# Editing a minibinder against Self-protective colicin-like immunity

The target was the Self-protective colicin-like immunity protein from Dyadobacter.

Target sequence: MVSNLKAQTDNLFQELITLLTAESKFDSYNSQFLQYVQEKHHFIQQNTDEAEVLEAIRGINRYSDEFSFTDINTKKIKVTIDNLYNLANRS

Starting binder sequence: MRKRYRFKLLIILVRDEEPVSEPEKEVEVEASLEEIIEATKKKIEAEGFKVKRVKARRRFLEVMGKDEEGNYLIYKYRIQEASEVQ

A model of the two together, with the target as the first chain:
């Protein structure tokens, strides 16, 4: 159901934002990625086109390579991004 | 290749899963990235950490070491400017 998919996507974005907020407390460079993710989350909330949603999530994945995170959170961040991609890429 | 770099340097220590950083500072150096990596490895090892990761991207360089207690010491350089040296 479309509403369930939207809720799952929103939960994953909230989790990613929480993790990035924690990483930004001591590393101000990571706040650029946090802001980017927040902007894409807002974009997705305003947009129902699945192709544009998938492209936004692909953008998050590509941009994440420009940042580094501590071992505390790096695996969770990667898994959360992968989960977003897998959810958006369902056939 | 040697360049004149201007970096913002952030040093992060993670102890008991609690990250703490020193205030970010600006560093200028005339060196290759390989020389900067090797100098950073030496600094990390002098503090009692064993280097475990080097990550180099277009805009940043990171070197991370771990000690025997599992604490992490991370040097993270953000590249602000780079110019060739004649």
């Amino acid at each position: 159901m479309v509403s369930n998919l939207k809720a799952q996507t929103d939960n994953l974005f909230q989790e990613l934002i929480t993790l990035l907020t924690a990483e930004s407390k001591f590393d101000s460079y990571n706040s650029q990625f946090l802001q980017y993710v927040q902007e894409k989350h807002h974009f997705i909330q305003q947009n129902t086109d699945e192709a544009e949603v998938l492209e936004a999530i692909r953008g998050i994945n590509r941009y994440s390579d420009e940042f580094s995170f501590t071992d505390i959170n790096t695996k969770k961040i990667k898994v959360t991004i992968d989960n977003l991609y897998n959810l958006a890429n369902r056939s | 290749m040697r360049k004149r770099y201007r970096f913002k340097l952030l040093i992060i220590l993670v102890r008991d899963e609690e990250p703490v950083s020193e205030p970010e500072k600006e560093v200028e150096v005339e060196a290759s990235l390989e020389e900067i990596i090797e100098a950073t490895k030496k600094k990390i090892e002098a503090e009692g950490f064993k280097v475990k990761r080097v990550k180099a991207r277009r805009r940043f360089l990171e070197v991370m070491g771990k000690d025997e207690e599992g604490n992490y010491l991370i040097y993270k350089y953000r590249i602000q400017e780079a110019s060739e040296v004649q």

All structures and outcomes here, whether gains, losses or ties, were computed rather than measured.

## Step 1: Lys76 to Asp

Changing binder Lys76 to Asp caused a large decrease in predicted affinity. From strand 6, the lysine had formed a salt bridge with target Asp27 and hydrogen bonds to the side chain and backbone of target Ser68. The variant could not be placed reliably, probably because aspartate cannot donate those bonds and would repel Asp27. The starting design remained the parent sequence.

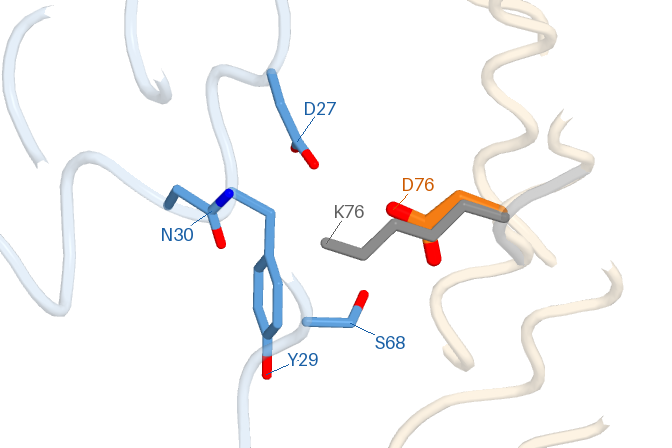
Lys76 to Asp is overlaid on the earlier design's pose, with the old side chain gray, the new one orange, and target Asp27, Tyr29, Asn30 and Ser68 blue. Dashes in these pictures mark polar contacts in a single prediction; the text counts only contacts that most of the models share.

## Step 2: Ser21 to Thr

Ser21 to Thr, in the binder's strand 2, was predicted to be harmful and was dropped. Serine had rested against target Phe26 and hydrogen-bonded to its backbone. Threonine retains a hydroxyl, but its extra methyl group may have fitted poorly; the variant's placement was too uncertain to tell.

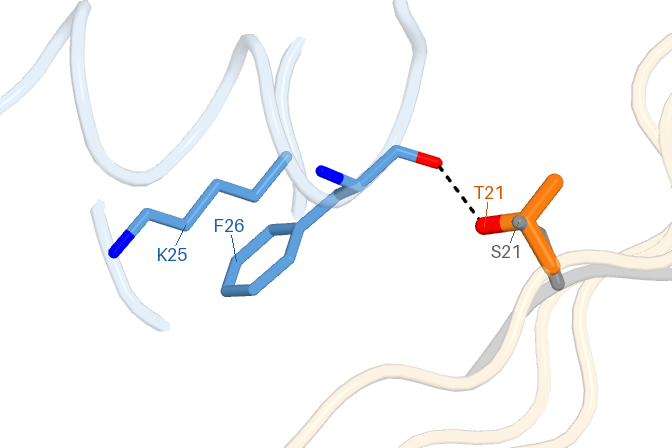
Ser21 to Thr is shown beside target Lys25 and Phe26.

## Step 3: Tyr72 to Gln

Predicted affinity increased when binder Tyr72 became Gln. The tyrosine, on strand 6, had simply leaned against target Asp71, whereas glutamine also hydrogen-bonded to that residue's backbone. A flexible amide seemed to suit this polar loop better than a bulky ring.

Elsewhere, binder Val14 met target Thr70, binder Arg53 bonded to the backbone of target Phe69, and binder Arg57 formed a salt bridge with target Asp65. Gln72 entered the parent sequence.

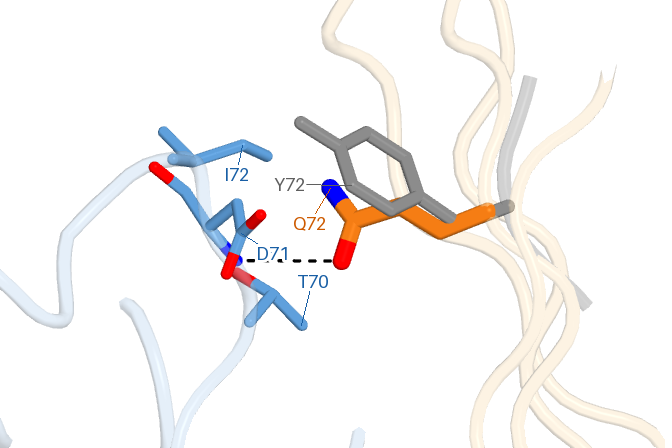
Tyr72 to Gln appears with target Thr70, Asp71 and Ile72.

## Step 4: Lys76 to Asn

With Lys76 to Asn, the binder was predicted to bind far more weakly, so lysine stayed. No dependable complex emerged. Asparagine can donate hydrogen bonds, but it is short and neutral, and probably could not replace lysine's links to target Asp27 and Ser68.

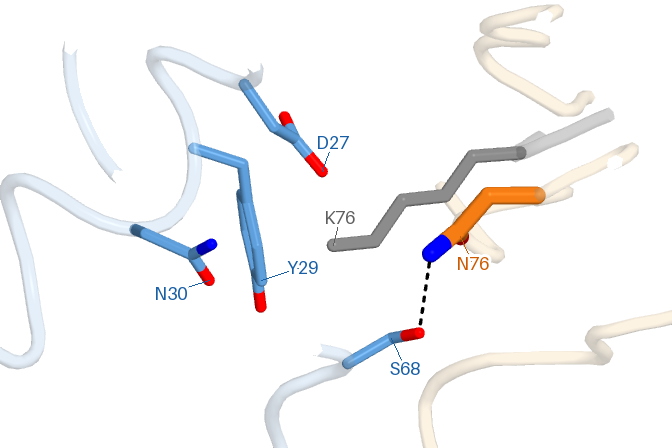
Lys76 to Asn is drawn with target Asp27, Tyr29, Asn30 and Ser68.

## Step 5: Pro19 to Phe

Pro19 to Phe, on binder strand 2, sharply decreased predicted affinity and was discarded. Proline had nestled against target Phe26 and Ile72, while the variant had no well-defined binding position. Although both partners are hydrophobic, they may have left too little room for an aromatic ring.

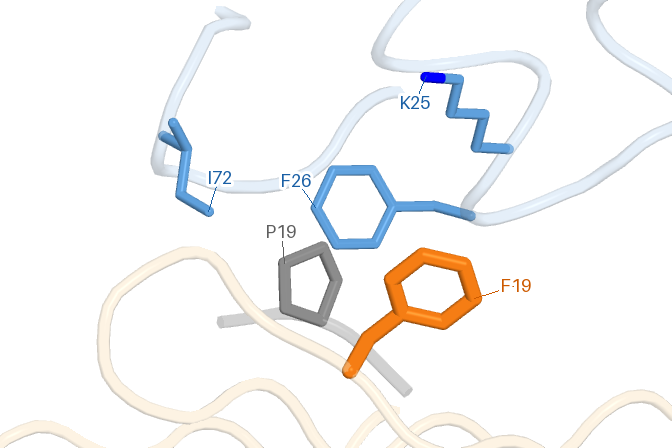
Pro19 to Phe is shown near target Lys25, Phe26 and Ile72.

## Step 6: Glu17 to Leu

The binder loop edit Glu17 to Leu was predicted to be harmless, but offered no gain and was not kept. Both side chains only grazed target Ile72, so leucine apparently had little surface to bury. Binder Arg53 lost its bonds to target Phe69 and Asp71 without an evident net cost.

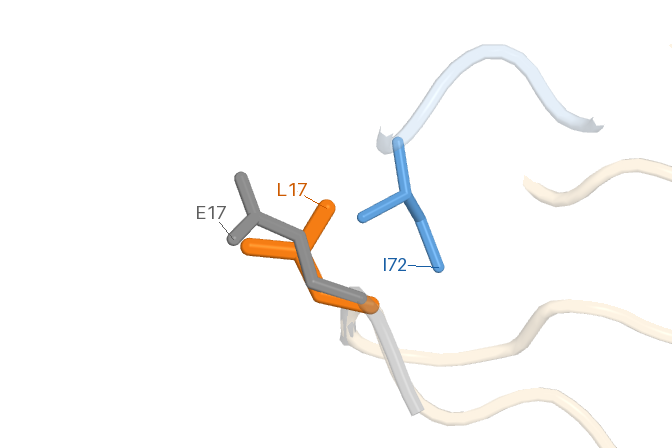
Glu17 to Leu appears beside target Ile72.

## Step 7: Ile74 to His

Predicted affinity held about level after Ile74 to His on binder strand 6. Isoleucine had brushed target Thr70, and histidine made similarly faint contact with Thr70 and Phe69. Binder Ile12 and Ser21 lost their respective packing and backbone bond with target Phe26, which the outcome did not reflect. The parent sequence kept Ile74.

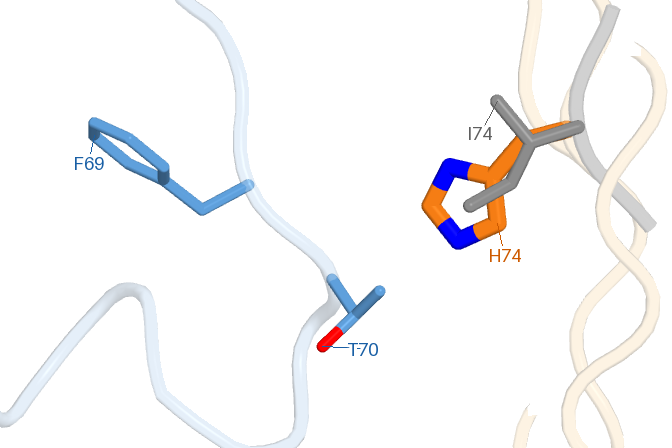
Ile74 to His is drawn with target Phe69 and Thr70.

## Step 8: Gln72 to Glu, Lys76 to Arg and Arg78 to Phe

Together, Gln72 to Glu, Lys76 to Arg and Arg78 to Phe decreased predicted affinity, and none of these strand 6 edits was retained. Binder Glu72 kept the backbone bond to target Asp71 but brought a like charge close to it. Binder Arg76 preserved the salt bridge with target Asp27, yet touched Ser68 without hydrogen bonding. Binder Phe78 lay against target Tyr29, as arginine had. Repulsion and lost bonds were both plausible causes.

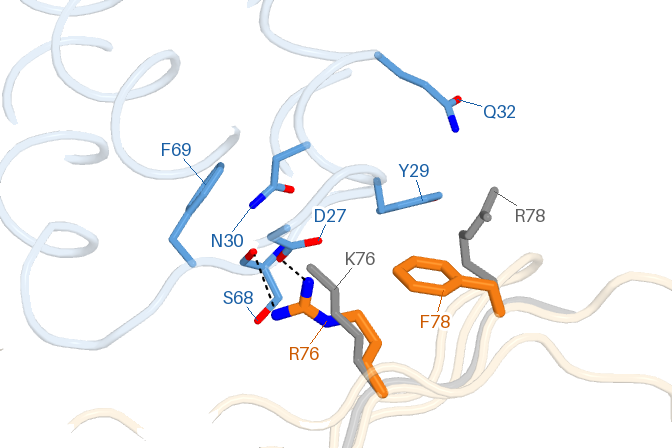
Lys76 to Arg and Arg78 to Phe appear with target residues including Asp27, Tyr29 and Ser68.

## Step 9: Lys76 to Met

Binder Lys76 to Met was predicted to be very harmful and was rejected. Methionine approaches lysine in length but lacks its charged amine, and it only skimmed target Asp27 and Ser68. Binder Ile12 and Ser21 also lost interactions with target Phe26, as did binder Val14 with target Thr70. Length alone appeared insufficient.

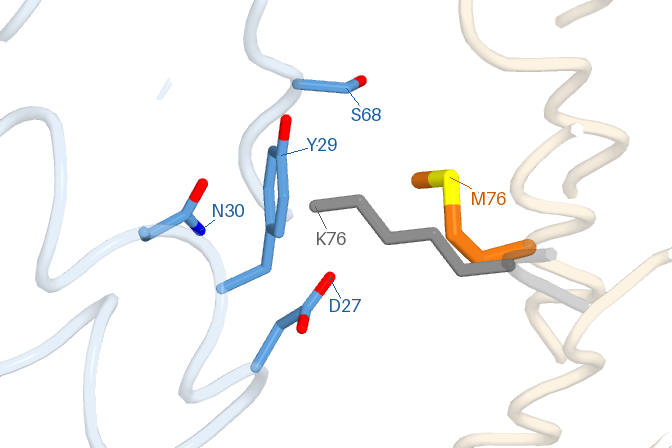
Lys76 to Met is shown with target Asp27, Tyr29, Asn30 and Ser68.

## Step 10: Val14 to Asn

Val14 to Asn, on binder strand 1, left predicted affinity essentially unchanged and was not adopted. Asparagine kept valine's contact with target Ile72 but not Thr70. Other shifts may have balanced out: binder Gln72 gained a hydrogen bond to target Asp71, for example, while binder Arg53 lost its salt bridge there.

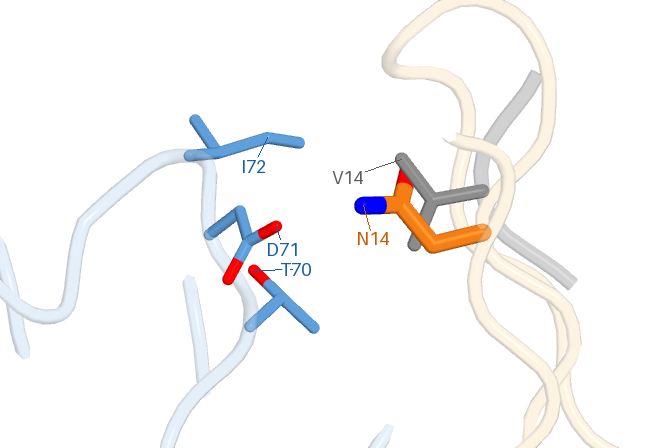
Val14 to Asn is drawn near target Thr70, Asp71 and Ile72.

## Step 11: Phe60 to Ala

After Phe60 to Ala on strand 5, the binder was predicted to bind more weakly. The ring had covered target Glu66, Phe67 and Ser68, whereas alanine made no lasting contact. Binder Arg53 also lost its bond to target Phe69, and binder Arg57 its salt bridge with target Asp65. The broad ring probably helped seat the sheet, and it stayed.

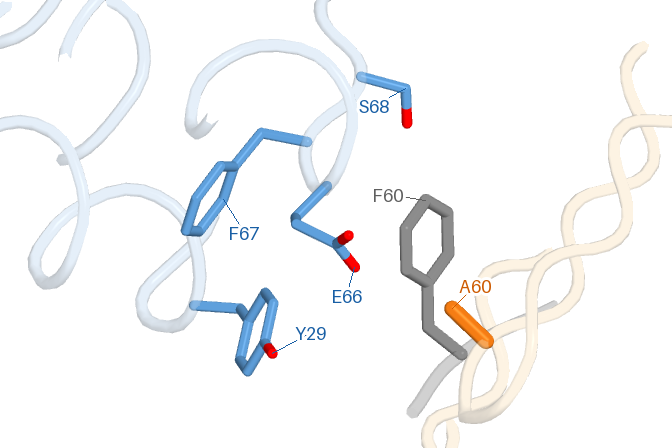
Phe60 to Ala appears with target Tyr29, Glu66, Phe67 and Ser68.

## Step 12: Val14 to Trp, Glu17 to Asp and Gln72 to Glu

Combining Val14 to Trp, Glu17 to Asp and Gln72 to Glu greatly decreased predicted affinity, leaving the parent sequence unchanged. The original binder residues had lain along the target loop from Thr70 to Ile72, but the variant found no reliable placement. Tryptophan's bulk or added negative charge near target Asp71 could have contributed, though neither was tested alone.

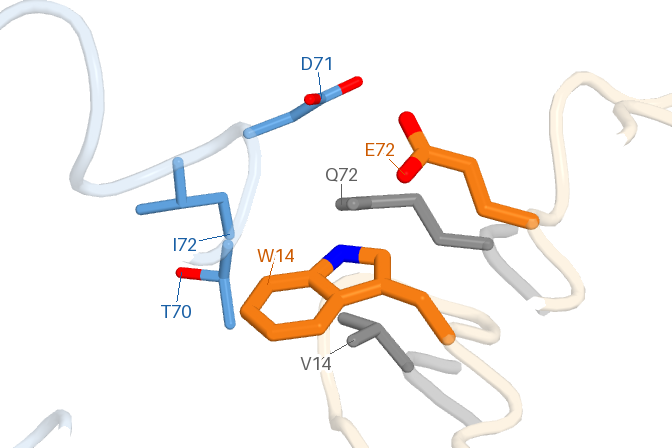
Val14 to Trp and Gln72 to Glu are shown with target Thr70, Asp71 and Ile72.

## Step 13: Lys76 to Arg

On its own, binder Lys76 to Arg was predicted to be harmful and was set aside. Arginine retained the salt bridge with target Asp27 and the backbone bond to Ser68, but lost the bond to that serine's side chain. Binder Val14, Arg53 and Gln72 also lost interactions farther along the same target loop. Beyond charge, the site seemed to favor lysine's compact tip.

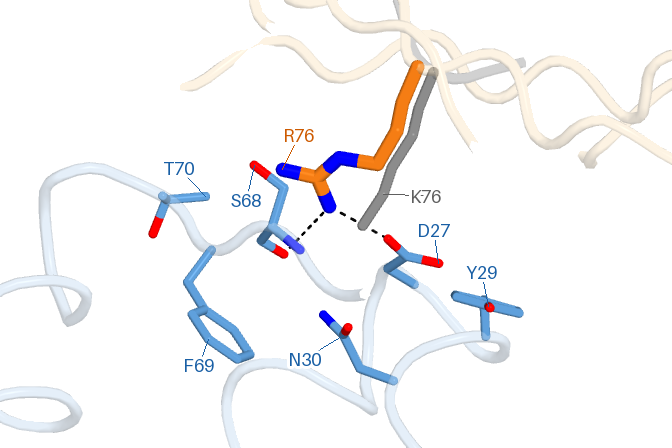
Lys76 to Arg is drawn among target residues including Asp27, Ser68 and Phe69.

## Step 14: Arg57 to Asn, Ile74 to Arg and Lys76 to Gly

A binder carrying Arg57 to Asn, Ile74 to Arg and Lys76 to Gly was predicted to bind much more weakly and went no further. Its position on the target was unresolved. The edits removed the side chains that had paired with target Asp65 and Asp27, and added a long one near Thr70. Losing lysine was a likely contributor, although the effects could not be separated.

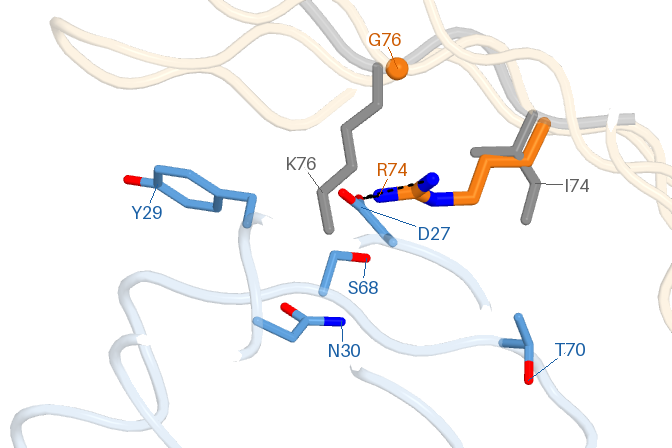
Lys76 to Gly and Ile74 to Arg appear with target residues including Asp27, Ser68 and Thr70.

## Step 15: Lys66 to Gln

Lys66 to Gln, on binder strand 5, was predicted to be helpful and joined Gln72 in the parent sequence. Lysine had formed a salt bridge with target Asp71, while glutamine had no consistent partner. Binder Gln72 gained a bond to the Asp71 side chain, but binder Val14, Arg53 and Arg57 lost interactions. These contacts did not readily explain the improvement.

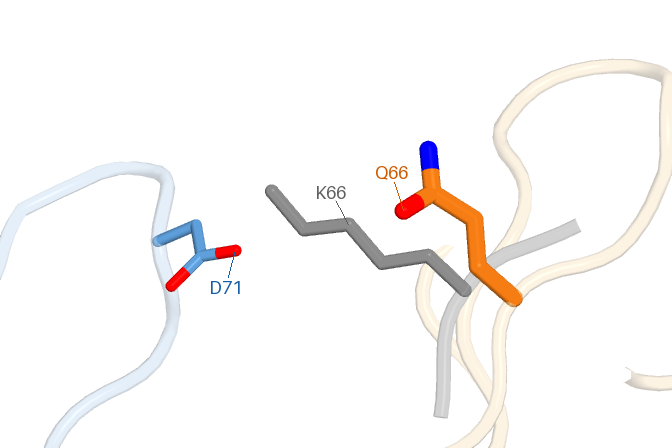
Lys66 to Gln is shown beside target Asp71.

## Step 16: Leu10 to Val, Glu17 to Leu and Arg53 to Leu

Predicted affinity decreased steeply with the binder edits Leu10 to Val, Glu17 to Leu and Arg53 to Leu, and all were dropped. No trustworthy complex was obtained. Leu10 on strand 1 had contacted target Asp27, Glu17 had touched target Ile72, and Arg53 on strand 4 had paired with target Asp71. Because Leu17 was tolerated in an earlier parent sequence, the other edits seemed likelier causes.

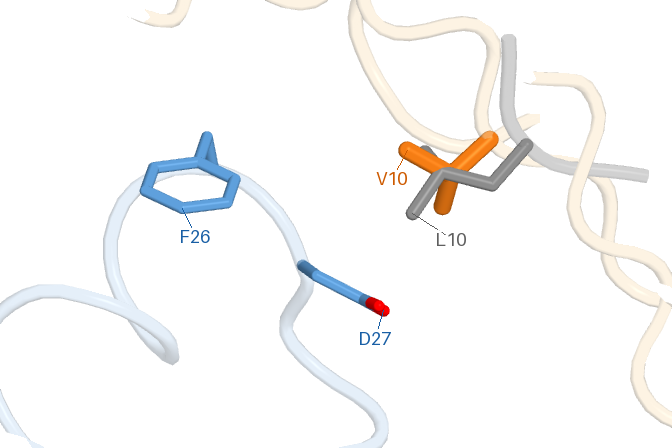
Leu10 to Val is drawn with target Phe26 and Asp27.

## Step 17: Leu10 to His, Gln72 to Tyr and Lys76 to Trp

Leu10 to His, Gln72 to Tyr and Lys76 to Trp were jointly predicted to be very harmful and were not kept. The binder had no settled placement. Its Leu10 and Lys76 had both engaged target Asp27, and its Gln72 had bonded to target Asp71, so the new rings may have disrupted contacts with both loops.

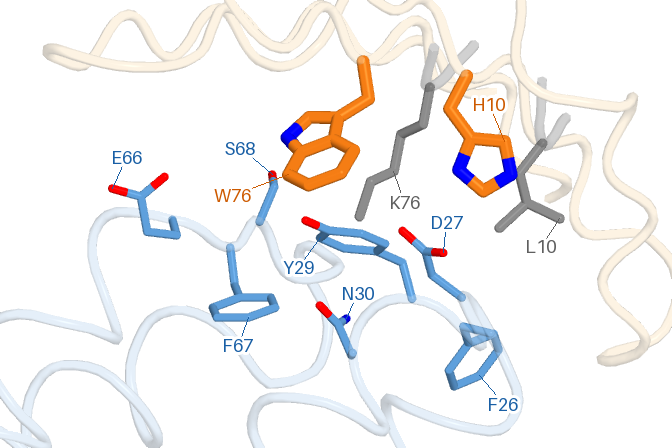
Lys76 to Trp and Leu10 to His appear with target residues including Phe26, Asp27 and Ser68.

## Step 18: Glu18 to Leu

Glu18 to Leu, on binder strand 2, made little difference to predicted affinity, and the parent sequence kept glutamate. Either residue scarcely reached target Ile72, suggesting that the position was too peripheral for added hydrophobicity to matter.

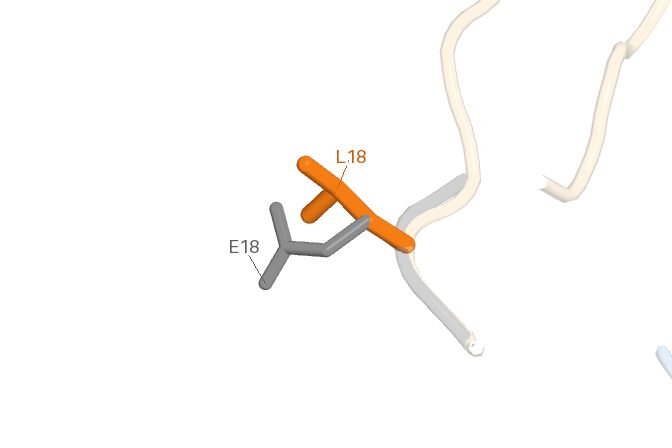
Glu18 to Leu is shown with no target residue close enough to draw.

## Step 19: Pro19 to Val, Gln66 to Lys and Arg78 to His

With Pro19 to Val, Gln66 to Lys and Arg78 to His, the binder was predicted to bind more tightly, and all three edits were kept. Its Val19 touched target Phe26 but no longer Ile72, and its restored Lys66 regained the salt bridge with target Asp71. Binder His78 stayed against target Tyr29 and added a hydrogen bond to Asp27.

Binder Lys55 and Arg57 gained bonds to the backbone of target Asp65, and binder Val14 again met target Thr70, while binder Ile12, Glu17 and Ser21 lost interactions. The sheet may have settled differently, and no single edit could be credited.

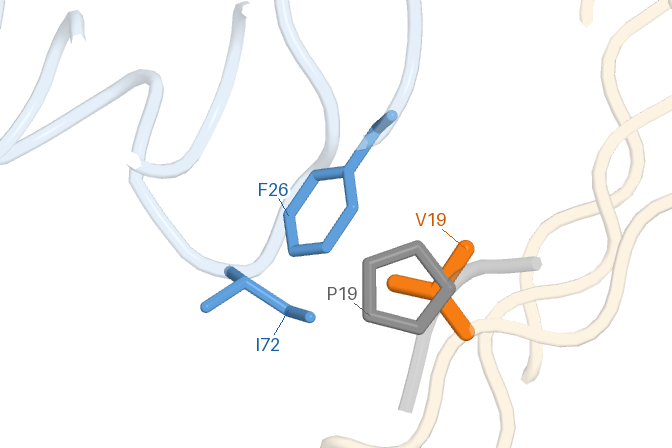
Pro19 to Val is drawn beside target Phe26 and Ile72.

## The resulting design

The design from step 19 was the best overall and was predicted to bind far more tightly than the start. Its net edits were Pro19 to Val, Tyr72 to Gln and Arg78 to His.

Final binder sequence: MRKRYRFKLLIILVRDEEVVSEPEKEVEVEASLEEIIEATKKKIEAEGFKVKRVKARRRFLEVMGKDEEGNQLIYKYHIQEASEVQ

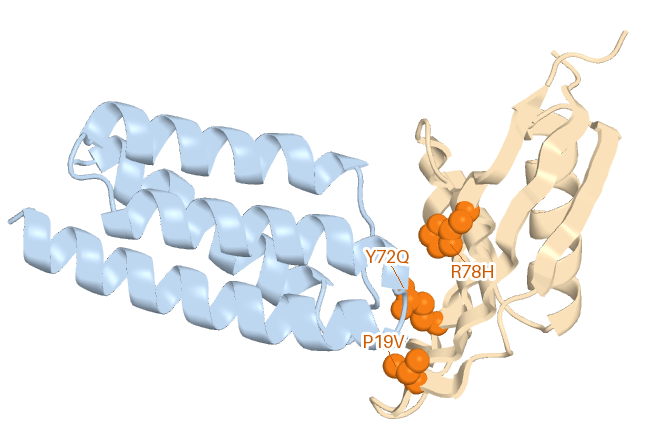
The whole final complex shows the target in pale blue and the binder in pale orange, with side chains that differ from the start as orange spheres.

## What this target wants from a binder

The predictions most consistently favored lysine at binder position 76, linking target Asp27 and Ser68. They also favored a broad ring at position 60 over target Glu66 to Ser68, and a neutral amide at position 72 beside target Asp71.

In the best model, binder Leu10 and His78 also engaged target Asp27, a compact Val19 met target Phe26, and binder Glu62 bonded to target Ser68. The binder's basic Lys55 and Arg57 reached target Asp65. These roles were not tested individually, and the salt bridge from binder Lys66 appeared dispensable.

The predictions argued against replacing binder Lys76, even with arginine, and against alanine at 60, phenylalanine at 19 or threonine at 21. Glutamate at 72 looked unfavorable, though it was tried only in combinations. The single edits at binder positions 14, 17, 18 and 74 were tolerated but brought no predicted gain.